Engineer: The target is a phosphopantetheine-binding protein: MDETMQVIHRYIMSRDDDLKEEVGLDDDLFASGILDSMGLLGLVSHLEDVYQTNIDLSEIDIDKISTIRKISLELVPTTSAE

The starting antibody Fv is: VH: QVQLQESGPGLVAPSQSLSITCTVSGFSLTSYAVNWVRQPPGKGLEWLGMIIPNGKTGYNSALKSRLSISKDNSKSQVFLKMNSLHTDDTARYYCARETRRGLDYWGQGTTLTVSS VL: DIVLTQSPASLSASVGETVTITCRASGNIYNGLAWYQQKQGKSPQLLVYYASNLEDGVPSRFSGSGSGTQYSLKINSLQPDDFGSYYCQHNALLPLTFGGGTKLEIK

A model of the two together, with the target as the first chain:
């Protein structure tokens, strides 16, 4: 699990005290009800702050952001330096 | 007891700006998102935008350039601003509390008429 | 944006009948669908959340079902208090959108 996936995973686990099982990197976040529009906005806001970037969700396909691994690849820059 | 109440100007001229305040009680704006929804006379519901507890906002794609949502947590108030009003913006404007379940509490709404 | 298409746009029914209203999404919304009832001159009220769960205080004659892109609201044994407008709404992605509404009138 790379650093970006760890940031996303930590955020998801910290937001919902009702999560009884650790969320896997390839678990579907929307089908499980872990993410919805409000949760996605919060996660994107967090990633923008951590990586000092702007993340555009317009025209994004939900299937491309349905797991922690996909979010890391699709929404987060590949370099940790500005 | 959870309550939301909208207050606004009632009547405005085209090209002016709208400012509506949603005053909430019975819950904290640091714990719940608030949404804005409007309904033109005789028509359906249209989602305008939301503000989540940390202050981030999301907007209706078609209205995004004219909308701004903000809040004051200490005053328990959420603000909707809309610029460049048209007569088509005539509607009843609601604020509503959002949970993972949906919009569980709504204000009574306030009517905005945009007319020359 | 996800477009929600409700059918029918209007419906006439008698007290005691059972009716079904449908909501079709233009893409998968993963059960992130709610149903609202709006009576004439009143604010909307949440009836069903996450496709099939009844909000507290909603009579058991209401039921929601569906998955993926196809969802339904069923009202068994209509009562006079059930007449009004019904809206579906999704919260899976931004922006949130409402269906066009279904007006349920007494026959």
């Amino acid at each position: 699990m790379d650093e970006t996936m760890q940031v996303i995973h930590r955020y998801i686990m910290s937001r919902d005290d009702d999560l009884k099982e650790e969320v896997g990197l390839d678990d579907d976040l929307f089908a499980s009800g872990i993410l919805d529009s409000m949760g996605l906005l919060g996660l994107v806001s967090h990633l923008e702050d951590v990586y000092q970037t702007n993340i555009d969700l317009s025209e994004i396909d939900i299937d491309k952001i349905s797991t922690i691994r996909k979010i890391s690849l699709e929404l987060v820059p590949t370099t940790s330096a500005e | 007891q959870v309550q939301l109440q909208e207050s606004g100007p009632g009547l405005v001229a085209p090209s002016q700006s709208l400012s509506i305040t949603c005053t909430v009680s019975g819950f904290s704006l640091t714990s719940y998102a608030v949404n804005w929804v409007r309904q033109p006379p005789g028509k359906g519901l249209e989602w305008l935008g939301m503000i989540i507890p940390n202050g981030k906002t999301g907007y209706n794609s078609a209205l995004k350039s004219r909308l701004s949502i903000s809040k004051d947590n200490s005053k328990s108030q959420v603000f909707l601003k809309m610029n460049s009003l048209h007569t088509d913006d005539t509607a009843r404007y609601y604020c509503a509390r959002e949970t993972r379940r949906g919009l569980d509490y709504w204000g009574q709404g306030t009517t905005l008429t945009v007319s020359s | 944006d996800i477009v929600l298409t409700q059918s029918p746009a209007s419906l006439s029914a008698s007290v005691g009948e059972t009716v079904t209203i449908t909501c079709r999404a233009s893409g998968n919304i993963y059960n992130g669908l709610a149903w609202y009832q709006q009576k004439q001159g009143k604010s909307p009220q949440l009836l069903v959340y996450y496709a099939s769960n009844l909000e507290d205080g909603v009579p058991s004659r209401f039921s929601g079902s569906g998955s993926g892109t196809q969802y339904s609201l069923k009202i068994n044994s209509l009562q006079p208090d059930d007449f009004g407008s019904y809206y579906c709404q999704h919260n899976a992605l931004l922006p949130l959108t409402f269906g066009g509404g279904t007006k349920l009138e007494i026959k």

Analyst: All structures and outcomes here are computed, with predicted complexes judged at their interface rather than measured.

Engineer: Numbering each chain sequentially, what does the first trial, VH R100P, do?

Analyst: Predicted affinity is lower. VH Arg100, in CDR-H3, forms a salt bridge with target Asp16 and hydrogen bonds to the backbone of Gly33 and Ile34. Proline can supply neither, though its own placement is uncertain. The starting design remains the reference.

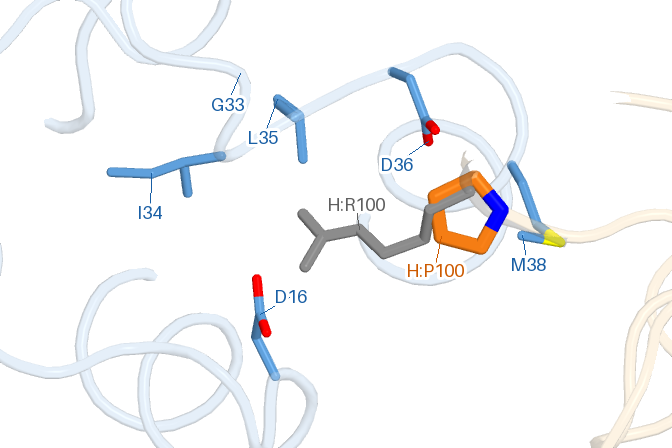
VH R100P near target Asp16, Gly33 and Ile34, with the old side chain gray, the new one orange and target residues blue. Dashes in these pictures mark polar contacts in a single prediction; the text counts only contacts that most of the models share.

Engineer: What about VL G32R, in CDR-L1?

Analyst: It is expected to help and becomes the reference. Glycine has no stable contact, whereas arginine lies against target Phe30 and hydrogen bonds to the backbone of Phe30 and Leu35. Filling that space apparently outweighs losing the contacts of VH Arg100 with target Ile34 and VL Tyr50 with target Gly33.

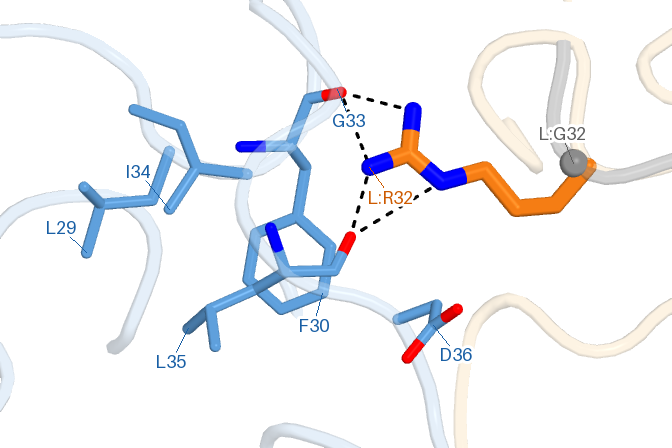
VL G32R beside target Phe30 and Leu35.

Engineer: And VL L93I, in CDR-L3?

Analyst: Predicted affinity is higher, so this replacement is kept. Leucine touches target Ile62, and isoleucine reaches Phe30 as well. Its different branching probably fits this hydrophobic patch better.

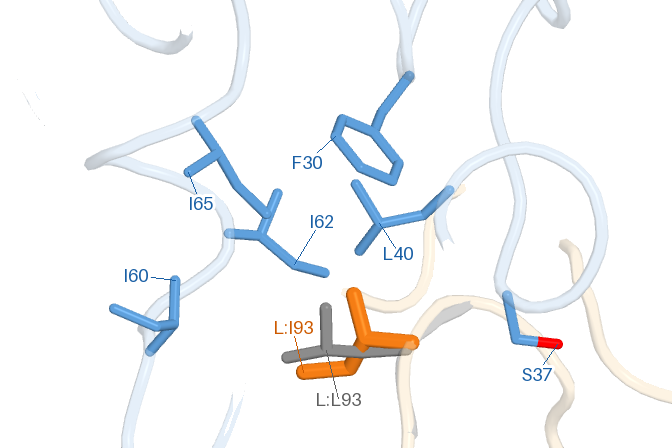
VL L93I with target Phe30 and Ile62.

Engineer: How does VH K56H/E98L fare?

Analyst: The pair is expected to hurt and is dropped. In CDR-H2, histidine hydrogen bonds to target Ser45 but gives up lysine's Glu48 salt bridge and Leu41 contact. VH Asn54 also loses its bond to Ser45. VH Leu98 touches target Met38 just as glutamate does. The salt bridge is a plausible cause, but neither replacement is isolated.

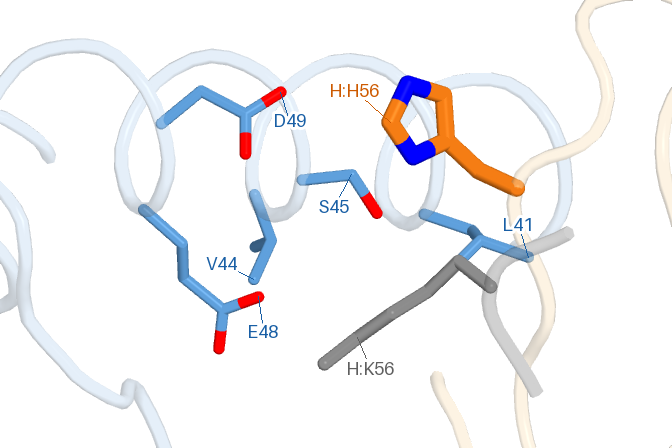
VH K56H near target Leu41, Ser45 and Glu48.

Engineer: What happens with VH R100K/L103F plus VL R32I?

Analyst: Together they give higher predicted affinity and a new reference. VL Ile32 trades arginine's backbone bonds for packing against target Asp36, while still touching Phe30. VH Lys100 keeps the bond to target Gly33, but loses the salt bridge arginine makes here with Asp36 and sits near the like-charged Arg15. VH residue 103 has no lasting target contact before or after. These contacts don't readily explain the gain, and no single replacement can be credited.

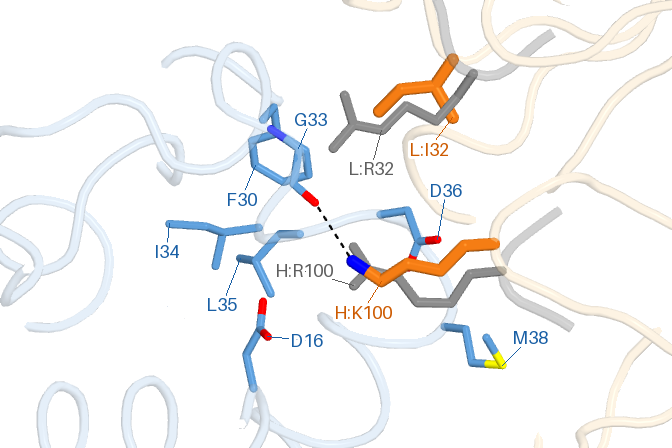
VL R32I and VH R100K around target Phe30, Gly33 and Asp36.

Engineer: Does VH P53S make a difference?

Analyst: Predicted affinity is about the same, and the reference stands. Neither proline nor serine at this CDR-H2 position engages the target consistently.

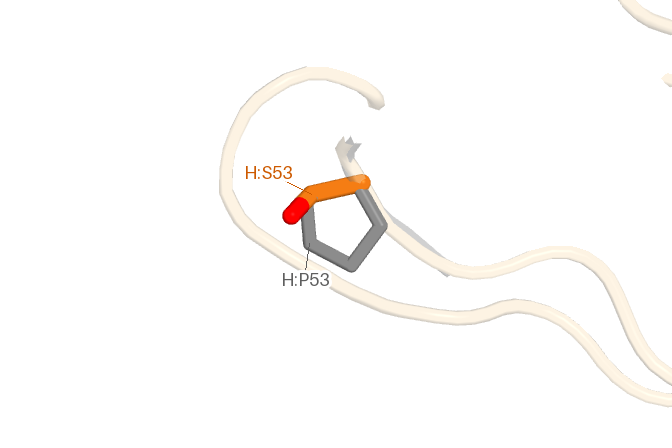
VH P53S, with no target residue near enough to draw.

Engineer: And VL I32F?

Analyst: That is expected to hurt, so isoleucine stays. Phenylalanine adds target Gly33 and Leu35 to the existing Phe30 and Asp36 contacts, but VH Lys100 loses its bond to Gly33. The ring may crowd a target loop that both antibody chains share.

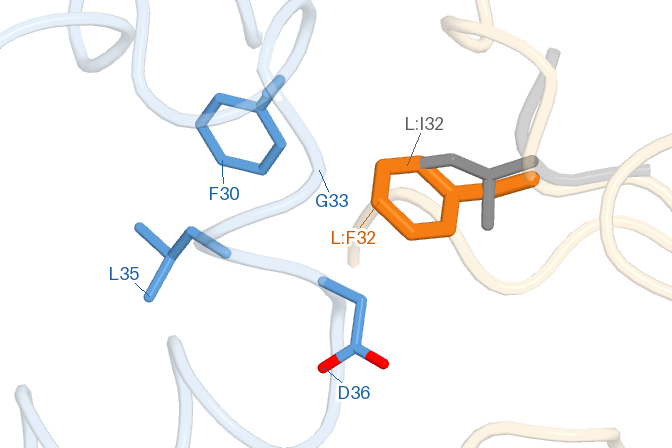
VL I32F against target Phe30, Gly33, Leu35 and Asp36.

Engineer: What does VH I52S do?

Analyst: Predicted affinity is much lower, and the reference holds. Isoleucine in CDR-H2 rests on target Leu41, which the small, polar serine only grazes. The bond from VH Lys100 to target Gly33 also disappears. Hydrophobic cover over Leu41 seems important.

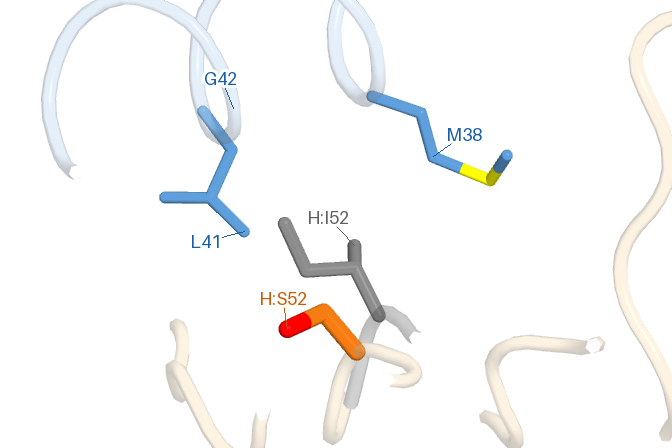
VH I52S near target Met38, Leu41 and Gly42.

Engineer: How about VH K100W?

Analyst: It is expected to hurt badly and is not kept. Tryptophan removes the positive charge near target Arg15, but loses the Gly33 bond and merely brushes Asp36 and Met38. Taken with proline, this suggests the position suits a long, flexible hydrogen bond donor.

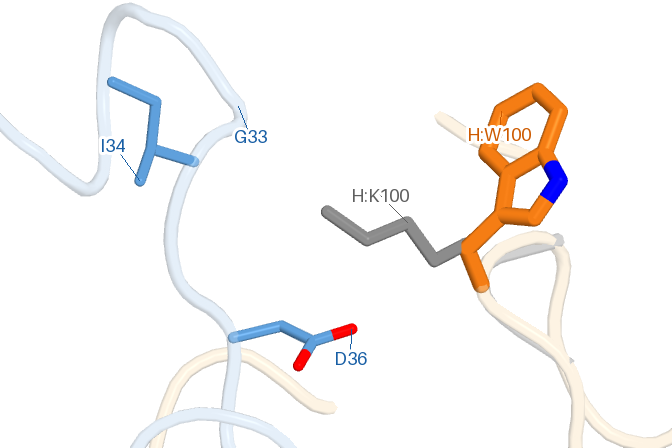
VH K100W beside target Gly33, Ile34 and Asp36.

Engineer: What comes of VL N91M/L94V?

Analyst: Predicted affinity is higher, making this the reference. In CDR-L3, Met91 loses asparagine's side-chain bond to target Ser37 but preserves those made by its backbone. Leu94 sits against target Ser37 and Leu41, while valine only skims them, along with Leu57 and Ser58. Framework residue VH Lys64 gains a salt bridge with target Asp56. That may contribute, but the local contacts don't explain the gain, and the replacements can't be separated.

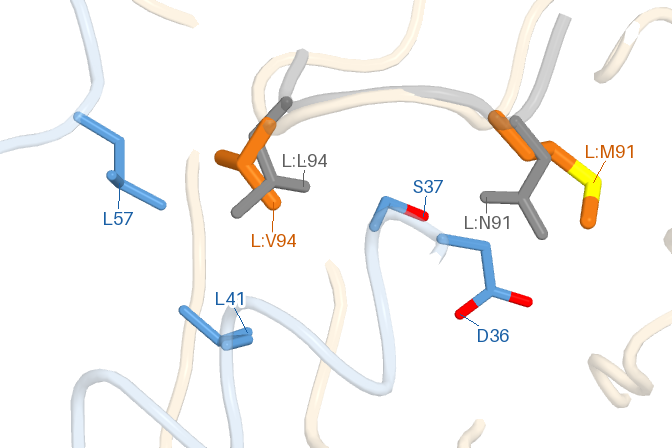
VL N91M/L94V near target Ser37, Leu41 and Leu57.

Engineer: And VL Y30W, in CDR-L1?

Analyst: Predicted affinity is far lower, so tyrosine stays. Both rings contact target Phe30, Ala31 and Ile62, but only tyrosine hydrogen bonds to Asp63. Its hydroxyl, or its smaller size, probably matters. A new bond from VH Glu98 to target Ser37 doesn't compensate.

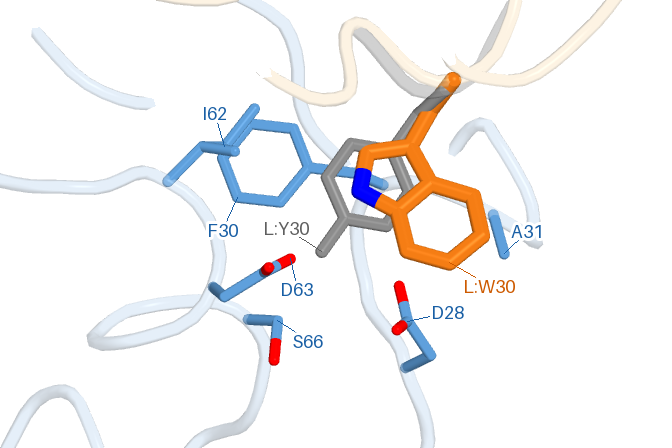
VL Y30W with target Phe30, Ala31, Ile62 and Asp63.

Engineer: What about VL I32Y?

Analyst: It is expected to hurt, leaving the reference in place. Tyrosine retains isoleucine's contacts, adds target Leu35, and hydrogen bonds to the backbone of Phe30, Gly33 and Leu35. Elsewhere, VH Met50 loses target Met38 while VL Val94 settles against Leu41. As with phenylalanine, a ring seems to fit less well despite its extra contacts.

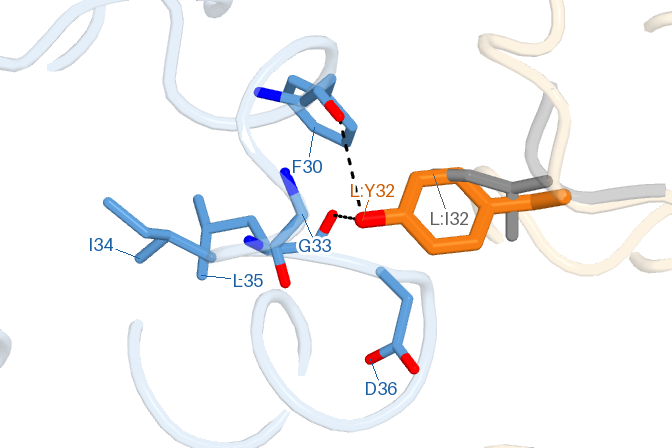
VL I32Y beside target Phe30, Gly33, Leu35 and Asp36.

Engineer: How does VL I32L/A92M turn out?

Analyst: Predicted affinity is much lower, and both are discarded. VL Leu32 keeps target Asp36 but loses Phe30. VL Met92 keeps alanine's backbone bond to target Ser37 and extends onto Phe30 and Ile62. It may intrude on its neighbors' space, though either replacement could be responsible.

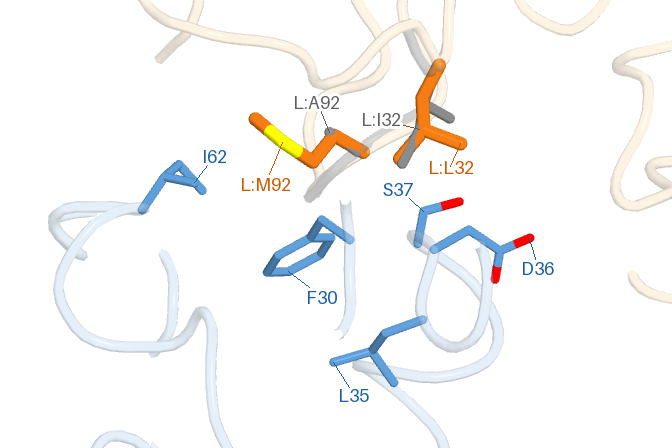
VL I32L/A92M around target Phe30, Asp36, Ser37 and Ile62.

Engineer: And VH T99I with VL A92L?

Analyst: This combination is expected to hurt, so the reference is unchanged. VH Ile99 loses threonine's faint contact with target Met38. VL Leu92 keeps the Ser37 bond and reaches target Phe30 and Ile62, but VL Ile32 and Tyr30 respectively lose those same partners. VH Arg101 takes over the target Gly33 bond from VH Lys100 and pairs with Asp36. Crowding at VL 92 again seems plausible, although it isn't isolated.

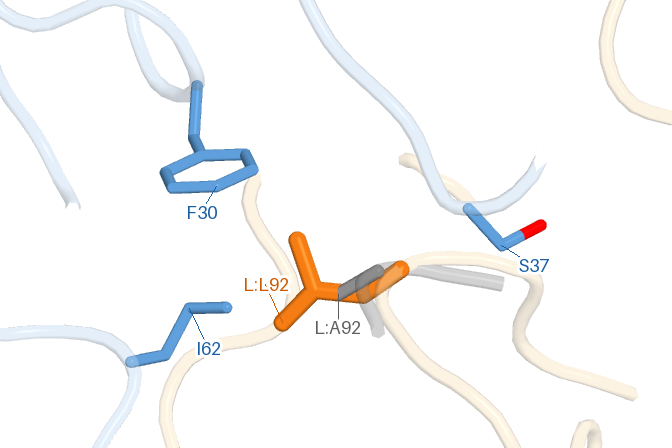
VL A92L near target Phe30, Ser37 and Ile62.

Engineer: What does VL I93V change?

Analyst: Predicted affinity is lower, and isoleucine remains. In this reference it contacts target Leu40 and Ile62, while valine touches both and Phe30 too. The contacts don't account for the drop, though the shorter side chain may fill the patch less fully.

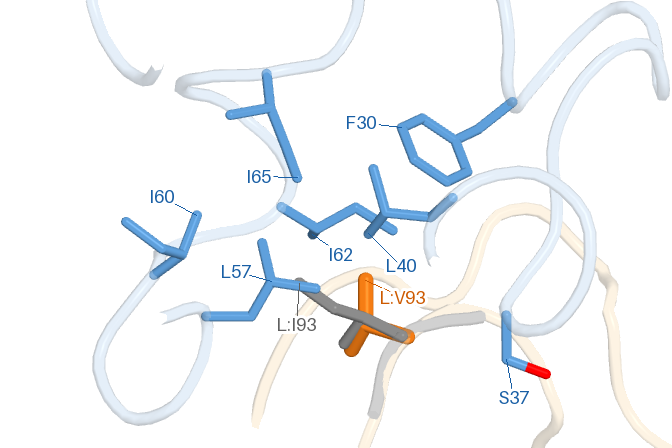
VL I93V among target Phe30, Leu40 and Ile62.

Engineer: And VH E98S?

Analyst: It is expected neither to help nor to hurt appreciably, so the reference stays. Glutamate in CDR-H3 lies against target Met38, which serine hardly reaches, and VH Met50 gains contact with target Ser37. The acidic side chain appears dispensable.

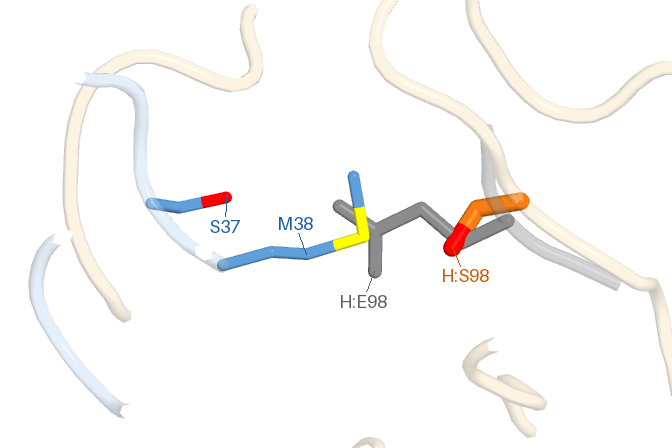
VH E98S near target Ser37 and Met38.

Engineer: Which design is best overall?

Analyst: The one carrying VH R100K/L103F and VL G32I/N91M/L93I/L94V. Its predicted affinity is far higher than the starting design's, and its interface is confidently modelled. The sequence is: VH: QVQLQESGPGLVAPSQSLSITCTVSGFSLTSYAVNWVRQPPGKGLEWLGMIIPNGKTGYNSALKSRLSISKDNSKSQVFLKMNSLHTDDTARYYCARETKRGFDYWGQGTTLTVSS VL: DIVLTQSPASLSASVGETVTITCRASGNIYNILAWYQQKQGKSPQLLVYYASNLEDGVPSRFSGSGSGTQYSLKINSLQPDDFGSYYCQHMAIVPLTFGGGTKLEIK

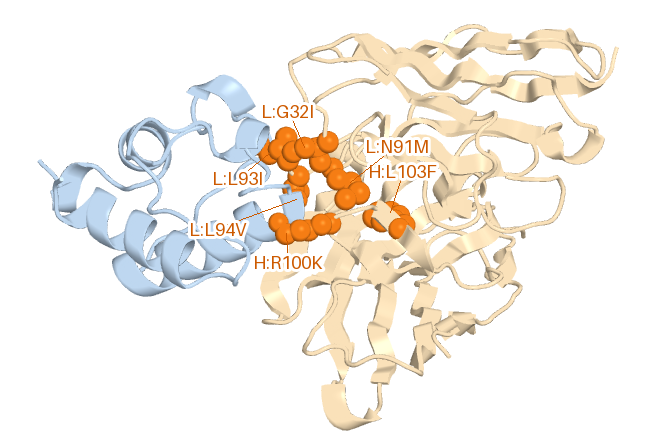
The final complex, with the target pale blue, the binder pale orange and side chains differing from the start as orange spheres.

Engineer: What does this target want from a binder?

Analyst: The predictions favor closely fitted hydrophobic side chains with well-placed hydrogen bonds. Around target Phe30, Leu40 and Ile62, they favor isoleucine at VL 32 and 93, and tyrosine at VL 30, which also bonds to target Asp63. The backbone of VL 91 and 92 holds target Ser37.

Target Met38 and Leu41 are covered by VH Ala33, Met50 and Ile52, with hydrophobic bulk at VH 52 looking especially important. A flexible donor, lysine or arginine, suits VH 100 beside target Gly33. VH Lys56 and Lys64 pair with target Glu48 and Asp56, although their individual value is untested. VH 53 and 98 tolerate serine.

The predictions argue against aromatic rings at VL 32, tryptophan at VL 30, proline or tryptophan at VH 100, serine at VH 52 and valine at VL 93. More tentatively, they disfavor enlarging VL Ala92. Extra contacts alone are a poor guide to predicted affinity, particularly when they cost a neighbor its own.